Side-chain preferences of an antibody Fv against a rhodanese domain-containing protein

The surface covered by this antibody Fv was a mostly helical face of a rhodanese domain-containing protein from Pseudomonadota. One helix presented leucine and isoleucine side chains next to a glutamate, and a neighbouring stretch of loop and short helix carried more acidic residues.

Target sequence: MITQIDIKDFTPSANKTIYDVRDEANYKAGHIEYAQNQPIETLDQALLDSTTGDVYVLCGGGTKAERACTLLNEIDPTRNIIHITGGTRGAKALGMPIISESDKS

Starting Fv: VH: EVQLVQSGAEVKKPGSSVKVSCKASGGSFRISRTSWVRQAPGQGLEWMGGILPIFDYANYAQKFQGRVTITADESTSTAYMELSSLRSEDTAVYYCAREELRRHSPISWGQGTLVTVSS VL: NFMLTQPHSVSESPGKTVTISCTRSSGSITSRYVYWYQQRPGSAPTTVIYRGSDRPSGVPDRFSGSIDSSSNSASLTISGLKTEDEADYYCQSYEPRSGYMVFGGGTKLTVL

A model of the two together, with the target as the first chain:
Amino acid sequence: MITQIDIKDFTPSANKTIYDVRDEANYKAGHIEYAQNQPIETLDQALLDSTTGDVYVLCGGGTKAERACTLLNEIDPTRNIIHITGGTRGAKALGMPIISESDKS
Amino acid sequence: EVQLVQSGAEVKKPGSSVKVSCKASGGSFRISRTSWVRQAPGQGLEWMGGILPIFDYANYAQKFQGRVTITADESTSTAYMELSSLRSEDTAVYYCAREELRRHSPISWGQGTLVTVSS
Amino acid sequence: NFMLTQPHSVSESPGKTVTISCTRSSGSITSRYVYWYQQRPGSAPTTVIYRGSDRPSGVPDRFSGSIDSSSNSASLTISGLKTEDEADYYCQSYEPRSGYMVFGGGTKLTVL
Repeated sequence: MITQIDIKDFTPSANKTIYDVRDEANYKAGHIEYAQNQPIETLDQALLDSTTGDVYVLCGGGTKAERACTLLNEIDPTRNIIHITGGTRGAKALGMPIISESDKS
Repeated sequence: EVQLVQSGAEVKKPGSSVKVSCKASGGSFRISRTSWVRQAPGQGLEWMGGILPIFDYANYAQKFQGRVTITADESTSTAYMELSSLRSEDTAVYYCAREELRRHSPISWGQGTLVTVSS
Repeated sequence: NFMLTQPHSVSESPGKTVTISCTRSSGSITSRYVYWYQQRPGSAPTTVIYRGSDRPSGVPDRFSGSIDSSSNSASLTISGLKTEDEADYYCQSYEPRSGYMVFGGGTKLTVL
């Protein structure tokens, strides 16, 4: 089942499963707190089975995340898959904390 | 158990095209990634491209961009690879390989299709 | 883009243990994206390890896979070597950005 939440209404939390489905380079350049990098090409049943509860999905703007949600819903129709609309770009525009790993040497 | 059956060997002239099929049985075709991998005589494995049918688009290796077209037909559970403008160096065994995304499953391989390009 | 480097050949006696390395040139190697294939002459490849360390049904437990993040490499270990293990072995990973599969150059295992 797929539902939506706008990034402006979303509170990142360590107890939520949050997938950023962009490639590693984009993720390392800036992502929301507690988001795991799970590029869309890596999504499978084993990944879902390693988690419990709702799965939140975002990307940069929304298109890749929408495709990811469709795939995850087909893999397991019983899980609640939540598309975070507005994505990482929306988070940046709102001034939400953004974690960057590309500044490390 | 997933089984992959490929179309038979082909002999082609330079400049022509070849289309190889890979029919899957078992599992869920729509959410299975099909890749095409070739192996020239005495050489290693070389990825050409792949498709995940639910997304209805293919990814291609840069080397083959513009010469290869990969498609999938959900109604027959069959993936296709077409390679155009054939040259003698395209002589190889062409494999399909399939990864099911529903289930914790290994990659399955087709039996291979020999394509010989000679004048 | 990255490369996977394997030794061209390894050999060992029956009953012994061999390890085949697979080193990733750039970007971090992760177990979720590492696969190992066995190919006997004239045959299609078969999967012996997937997702870094998992064995398909029918693959003996003397085949094992591991990751070493400090050397950015994966390894296939075959213990209790048998003459039937003589084959070519390929590691494979992929680039998540594009879905590209990247194969190592292959390792010919000889069992003497």

All structures and binding changes here came from a model's predictions for each variant, and none was measured. HC and LC mark the binder's heavy and light chains, each numbered sequentially, and residues without a chain label belong to the target. Each mutant was made from and compared with the reference, meaning the best design up to that point.

The first mutant combined I to E at HC position 31 with R to K at LC position 32. HC I31 had rested against L71, E74 and I75, while LC R32 had hydrogen-bonded to the T42 backbone and touched L47. Predicted affinity fell sharply, and the model could no longer place the Fv reliably. A carboxylate facing two hydrophobic residues and a glutamate was a plausible cause, although the lysine may have contributed.

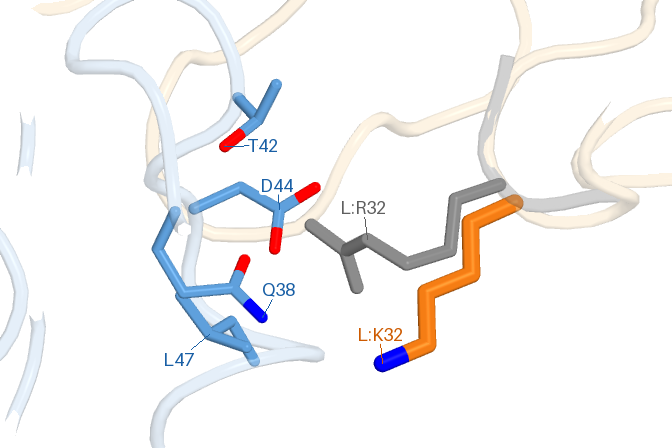
R to K at LC position 32 is overlaid near Q38, T42, D44 and L47, with the old side chain gray, the new one orange and target residues blue. Each close-up shows one of several predicted models, with close polar atoms joined by dashes; the discussion ignores those that don't recur across predictions.

The second mutant changed G to S at LC position 99, where the glycine had only grazed E41. Computed binding went up, and this became the reference. The serine also just brushed E41, but LC R97 gained contact with P39, and LC R32 lost its hydrogen bond to T42. These contacts did not clearly explain the gain; serine may have steadied the CDR-L3 loop by allowing fewer backbone conformations.

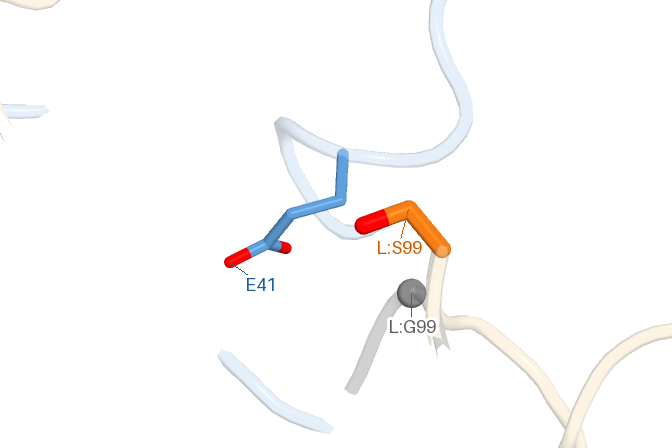
G to S at LC position 99 is overlaid beside target E41.

Next came N to F at HC position 59 and R to Q at HC position 103. The old residues had made marginal contact with E41 and Q45, respectively. Predicted binding was essentially unchanged, so the reference stayed. The phenylalanine found no consistent partner, and the glutamine remained at the edge of Q45. HC Y57 and LC S99 gained contacts with E41, perhaps offsetting packing lost at T70 and L71.

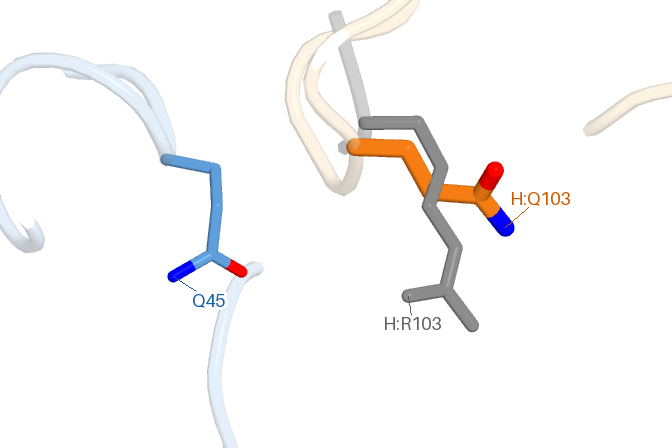
R to Q at HC position 103 is shown with target Q45.

The fourth mutant paired R to Q at HC position 30 with L to K at HC position 101. HC R30 had formed a salt bridge with E74. HC L101 had nestled against D44, L71 and I75, with a main-chain hydrogen bond to Q45. The result was a large predicted loss, with no dependable bound structure. Either removing the ion pair or pushing a charge into a hydrophobic patch could have been responsible.

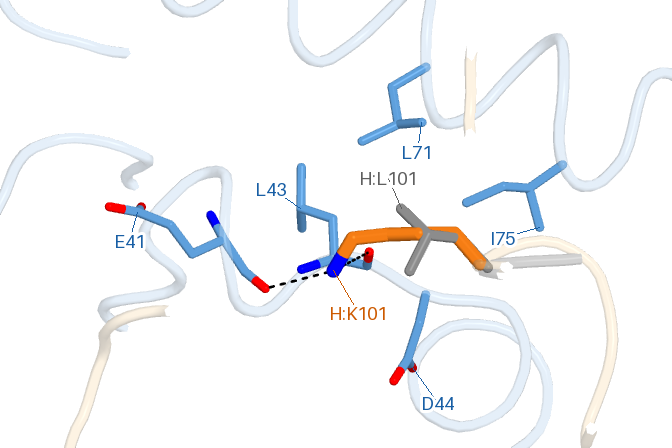
L to K at HC position 101 is shown among target E41, L43, D44, L71 and I75.

Another mutant carried R to H at HC position 30 and R to L at LC position 32. In the reference, HC R30 paired with E74, while LC R32 paired with D44 and lay against A46 and L47. The replacements were predicted to impair binding. Histidine scarcely reached E74, leucine held no lasting contact, and HC packing on T70, L71 and I75 thinned. Giving up two salt bridges to an acidic surface was the likely cost.

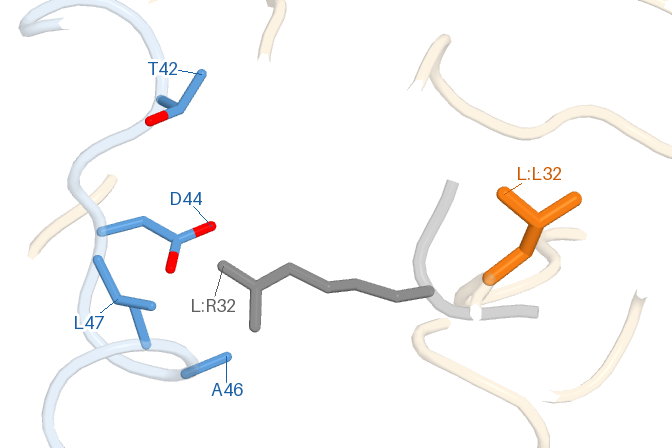
R to L at LC position 32 is shown near target T42, D44, A46 and L47.

The sixth mutant joined L to Y at HC position 101 with M to L at LC position 101. The HC leucine had sat against D44, L71 and I75, whereas the LC methionine had no regular target contact. Computed binding dropped steeply, and the binding mode became uncertain. The tyrosine was the more obvious suspect because it lay in the interface, but this pair could not separate the two replacements.

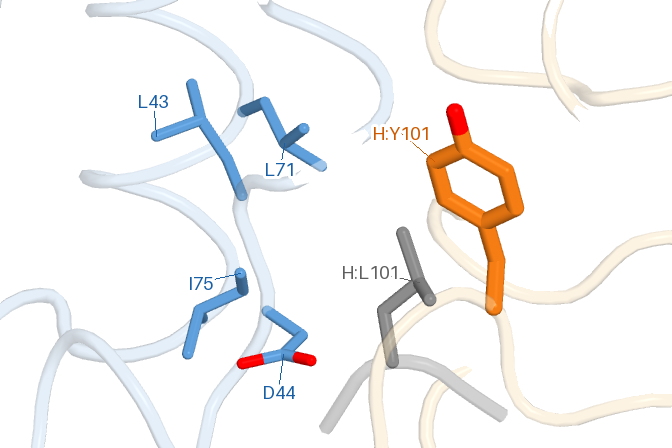
L to Y at HC position 101 is shown with target L43, D44, L71 and I75.

The seventh mutant made L to Y at HC position 101 alone, at the same site against L71 and I75. This too was predicted to diminish binding greatly, again without a trustworthy complex. The tyrosine was therefore enough to cause the loss. Taken with the earlier lysine mutant, it suggested a snug site suited to a compact, nonpolar side chain.

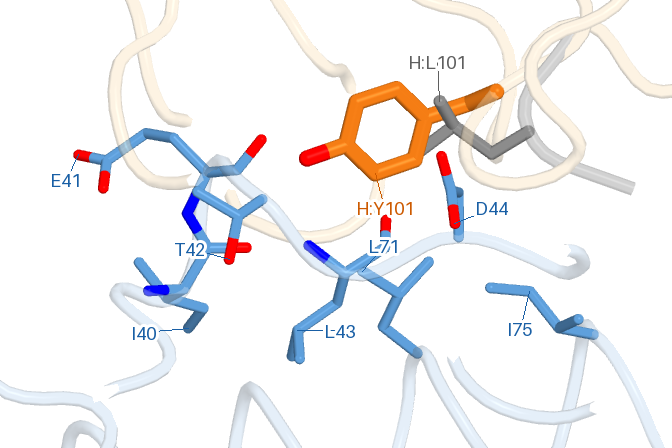
L to Y at HC position 101 is overlaid near target I40 through D44, L71 and I75.

Then came N to R at HC position 59, where asparagine had been on the fringe of E41. Predicted affinity held about level, and the replacement was not kept. The arginine did lie against E41 and form a salt bridge with it. The cost of desolvating the charges and ordering a long side chain may have cancelled the benefit.

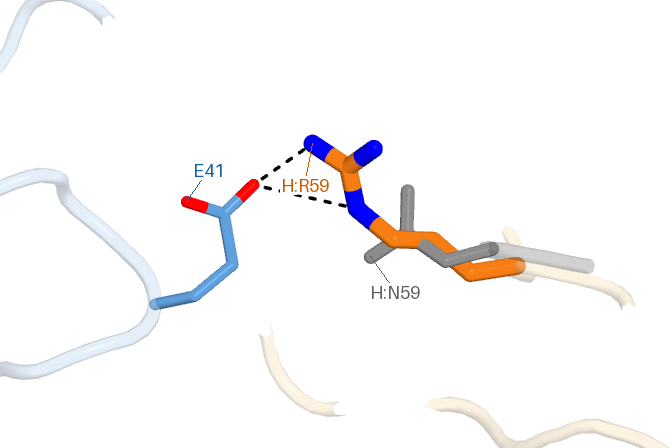
N to R at HC position 59 is shown beside target E41.

The ninth mutant combined I to V at HC position 31 with R to L at HC position 33. The isoleucine had covered L71, E74 and I75, and the arginine had donated a hydrogen bond to the E41 backbone. Computed binding went far down. The shorter valine kept L71 and E74 but missed I75, the leucine had no stable partner, and LC R97 let go of P39. Both lost packing and the missing hydrogen bond could have mattered.

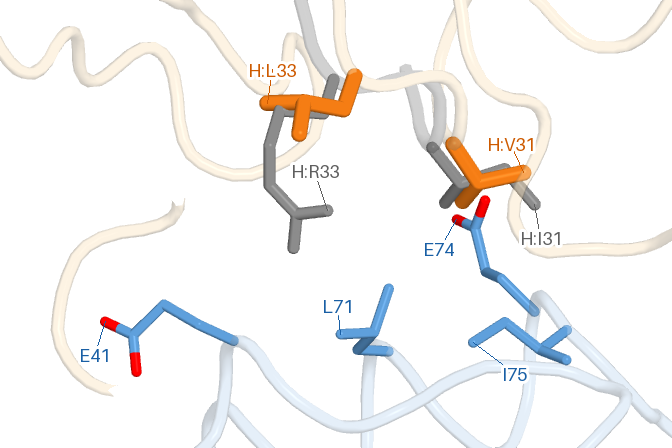
I to V at HC position 31 and R to L at HC position 33 are shown with target E41, L71, E74 and I75.

A single replacement followed, R to S at HC position 30, where arginine had leaned on E74 and paired with its charge. Predicted affinity fell heavily, and no convincing placement remained. Serine is short and neutral, so lost reach and charge were the likely reasons. The earlier histidine, which still skimmed E74, had come with a milder loss.

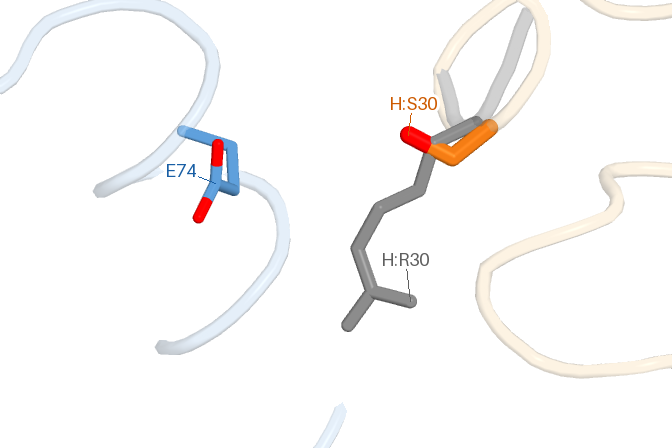
R to S at HC position 30 is shown with target E74.

The eleventh mutant made R to L at HC position 33 by itself, at the residue that bonded to the E41 backbone. It was predicted to diminish binding. Leucine, whose side chain cannot donate that bond, made no persistent contact. The Fv shifted, gaining CDR-H3 contacts at D44 and Q45 while losing packing on L71 and I75. The loss was smaller than in the ninth mutant, suggesting that the valine had done additional harm there.

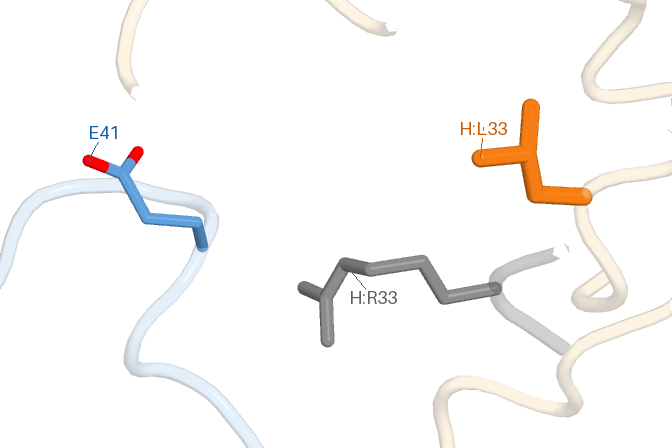
R to L at HC position 33 is shown with target E41.

The twelfth mutant had I to Y at HC position 31 and Y to E at HC position 57. HC I31 had contacted L71, E74 and I75, while HC Y57 had lightly brushed I40, E41 and R67. Computed binding went down. The new tyrosine touched L71 and E74 but not I75, and the glutamate only grazed I40 and K64. E74 traded its salt bridge with HC R30 for one with HC R102, and HC L52 left L71. The bulky ring may have disturbed this patch, though its effect was not isolated.

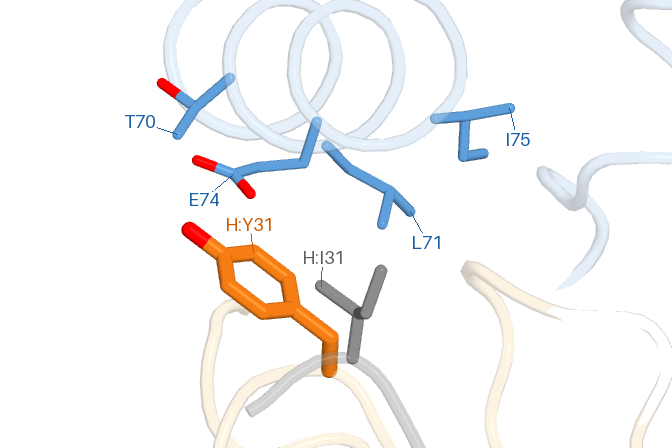
I to Y at HC position 31 is shown against target T70, L71, E74 and I75.

Next were P to K at HC position 106 and P to S at LC position 96. Neither proline had made sustained contact with the target. The pair brought a predicted gain and was carried forward. The lysine stayed out of the interface and the serine just reached T42, while LC Y33 picked up A46 and LC R32 lost L47. Such small differences explained little, but removing prolines may have let one or both CDR3 loops settle more favorably.

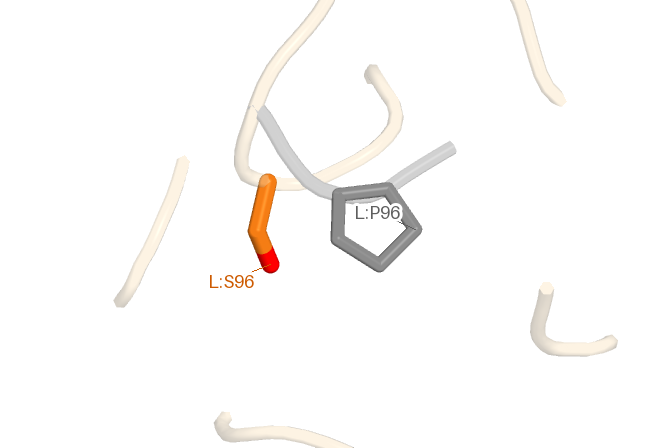
P to S at LC position 96 is shown with no target residue near enough to draw.

The fourteenth mutant combined R to Y at HC position 33 with R to A at LC position 97. In the new reference, HC R33 held E41 by both a backbone hydrogen bond and a salt bridge. LC R97 paired with E24, touched P39 and bonded to the N37 backbone. Predicted affinity fell. Tyrosine made only glancing contact with I40 and E41, and alanine lay against D23 and P39. Once again, removing two arginines from acidic partners was the probable reason.

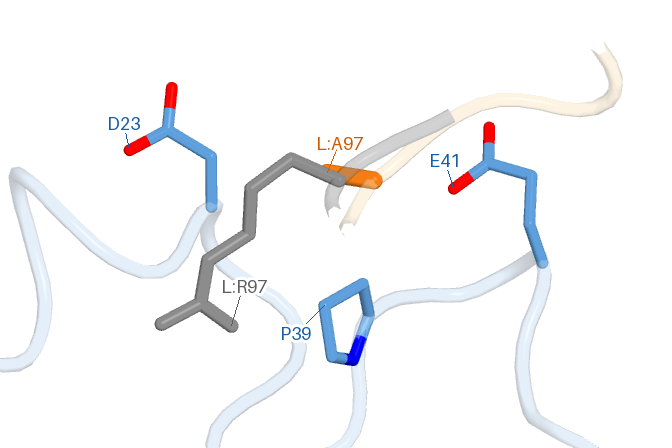
R to A at LC position 97 is overlaid near target D23, P39 and E41.

Another mutant brought S to P at HC position 105 and Y to L at LC position 33. The serine had lacked a regular partner, and the tyrosine had rested on A46. Together they were predicted to boost binding, and the mutant became the reference. The Fv repositioned, with proline against D44 and leucine against E41 and T42. HC Y57 gained a hydrogen bond to R67 and HC R103 a backbone hydrogen bond to Q45, while HC R33 lost its bond to the E41 backbone and HC F55 left I40 and L71. A closer fit along the acidic stretch seemed likely, but neither replacement could be credited alone.

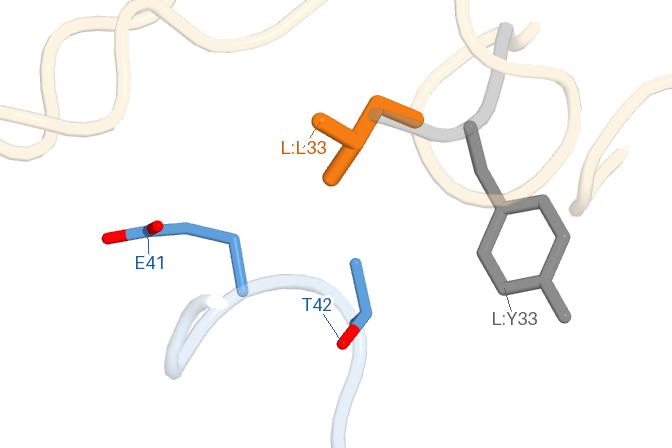
Y to L at LC position 33 is overlaid beside target E41 and T42.

The sixteenth mutant paired Y to K at LC position 94 with S to G at LC position 99. The tyrosine had pressed against E41, and the serine by now hydrogen-bonded to it. A large predicted loss followed. Lysine bonded to the E41 backbone and LC R32 to Q38, but glycine hardly touched E41, and LC S28 lost its hydrogen bonds to E24 and K28. A nearby positive charge apparently could not make up for the fitted contacts around E41.

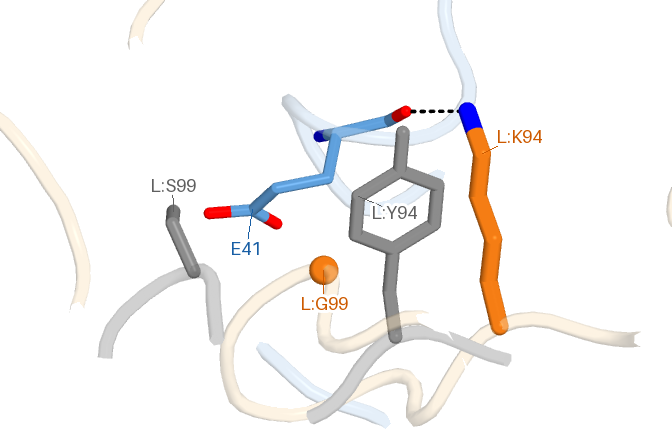
Y to K at LC position 94 and S to G at LC position 99 are shown with target E41.

The best design overall was the fifteenth mutant, with a confidently modelled interface and far better predicted binding than the start. Its HC carried S to P at position 105 and P to K at position 106. Its LC carried Y to L at position 33, P to S at position 96 and G to S at position 99.

Final Fv: VH: EVQLVQSGAEVKKPGSSVKVSCKASGGSFRISRTSWVRQAPGQGLEWMGGILPIFDYANYAQKFQGRVTITADESTSTAYMELSSLRSEDTAVYYCAREELRRHPKISWGQGTLVTVSS VL: NFMLTQPHSVSESPGKTVTISCTRSSGSITSRLVYWYQQRPGSAPTTVIYRGSDRPSGVPDRFSGSIDSSSNSASLTISGLKTEDEADYYCQSYESRSSYMVFGGGTKLTVL

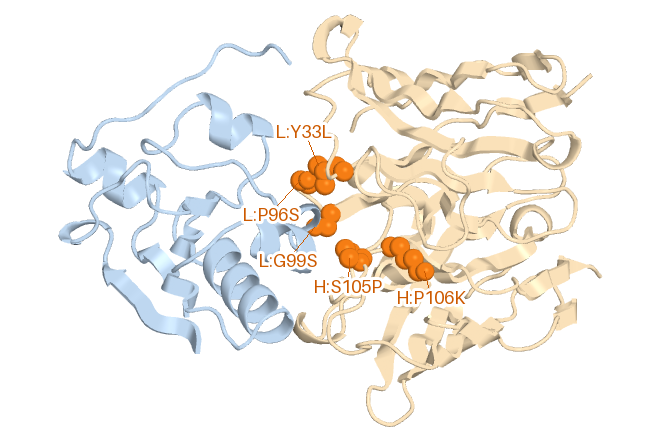
The whole final complex is shown with the target pale blue, the binder pale orange and side chains that differ from the start as orange spheres.

On the L71 and I75 patch, the predictions favored medium-sized aliphatic side chains, HC I31 and HC L101, supported by HC L52 and HC I54. On the acidic residues they favored arginines, with HC R30 at E74, LC R32 and LC R51 at D44, LC R97 at D23 and HC R33 beside E41. Around E41, the preferred design combined packing from LC L33 and LC Y94 with hydrogen bonds from the small LC S96 and LC S99.

The predictions disfavored mutants that put charged or aromatic residues at HC positions 31 and 101, shortened HC I31, or replaced the contacting arginines, and an added salt bridge from HC position 59 brought no clear benefit. Every predicted gain came from keeping those anchor residues while changing loop positions that had made little or no contact.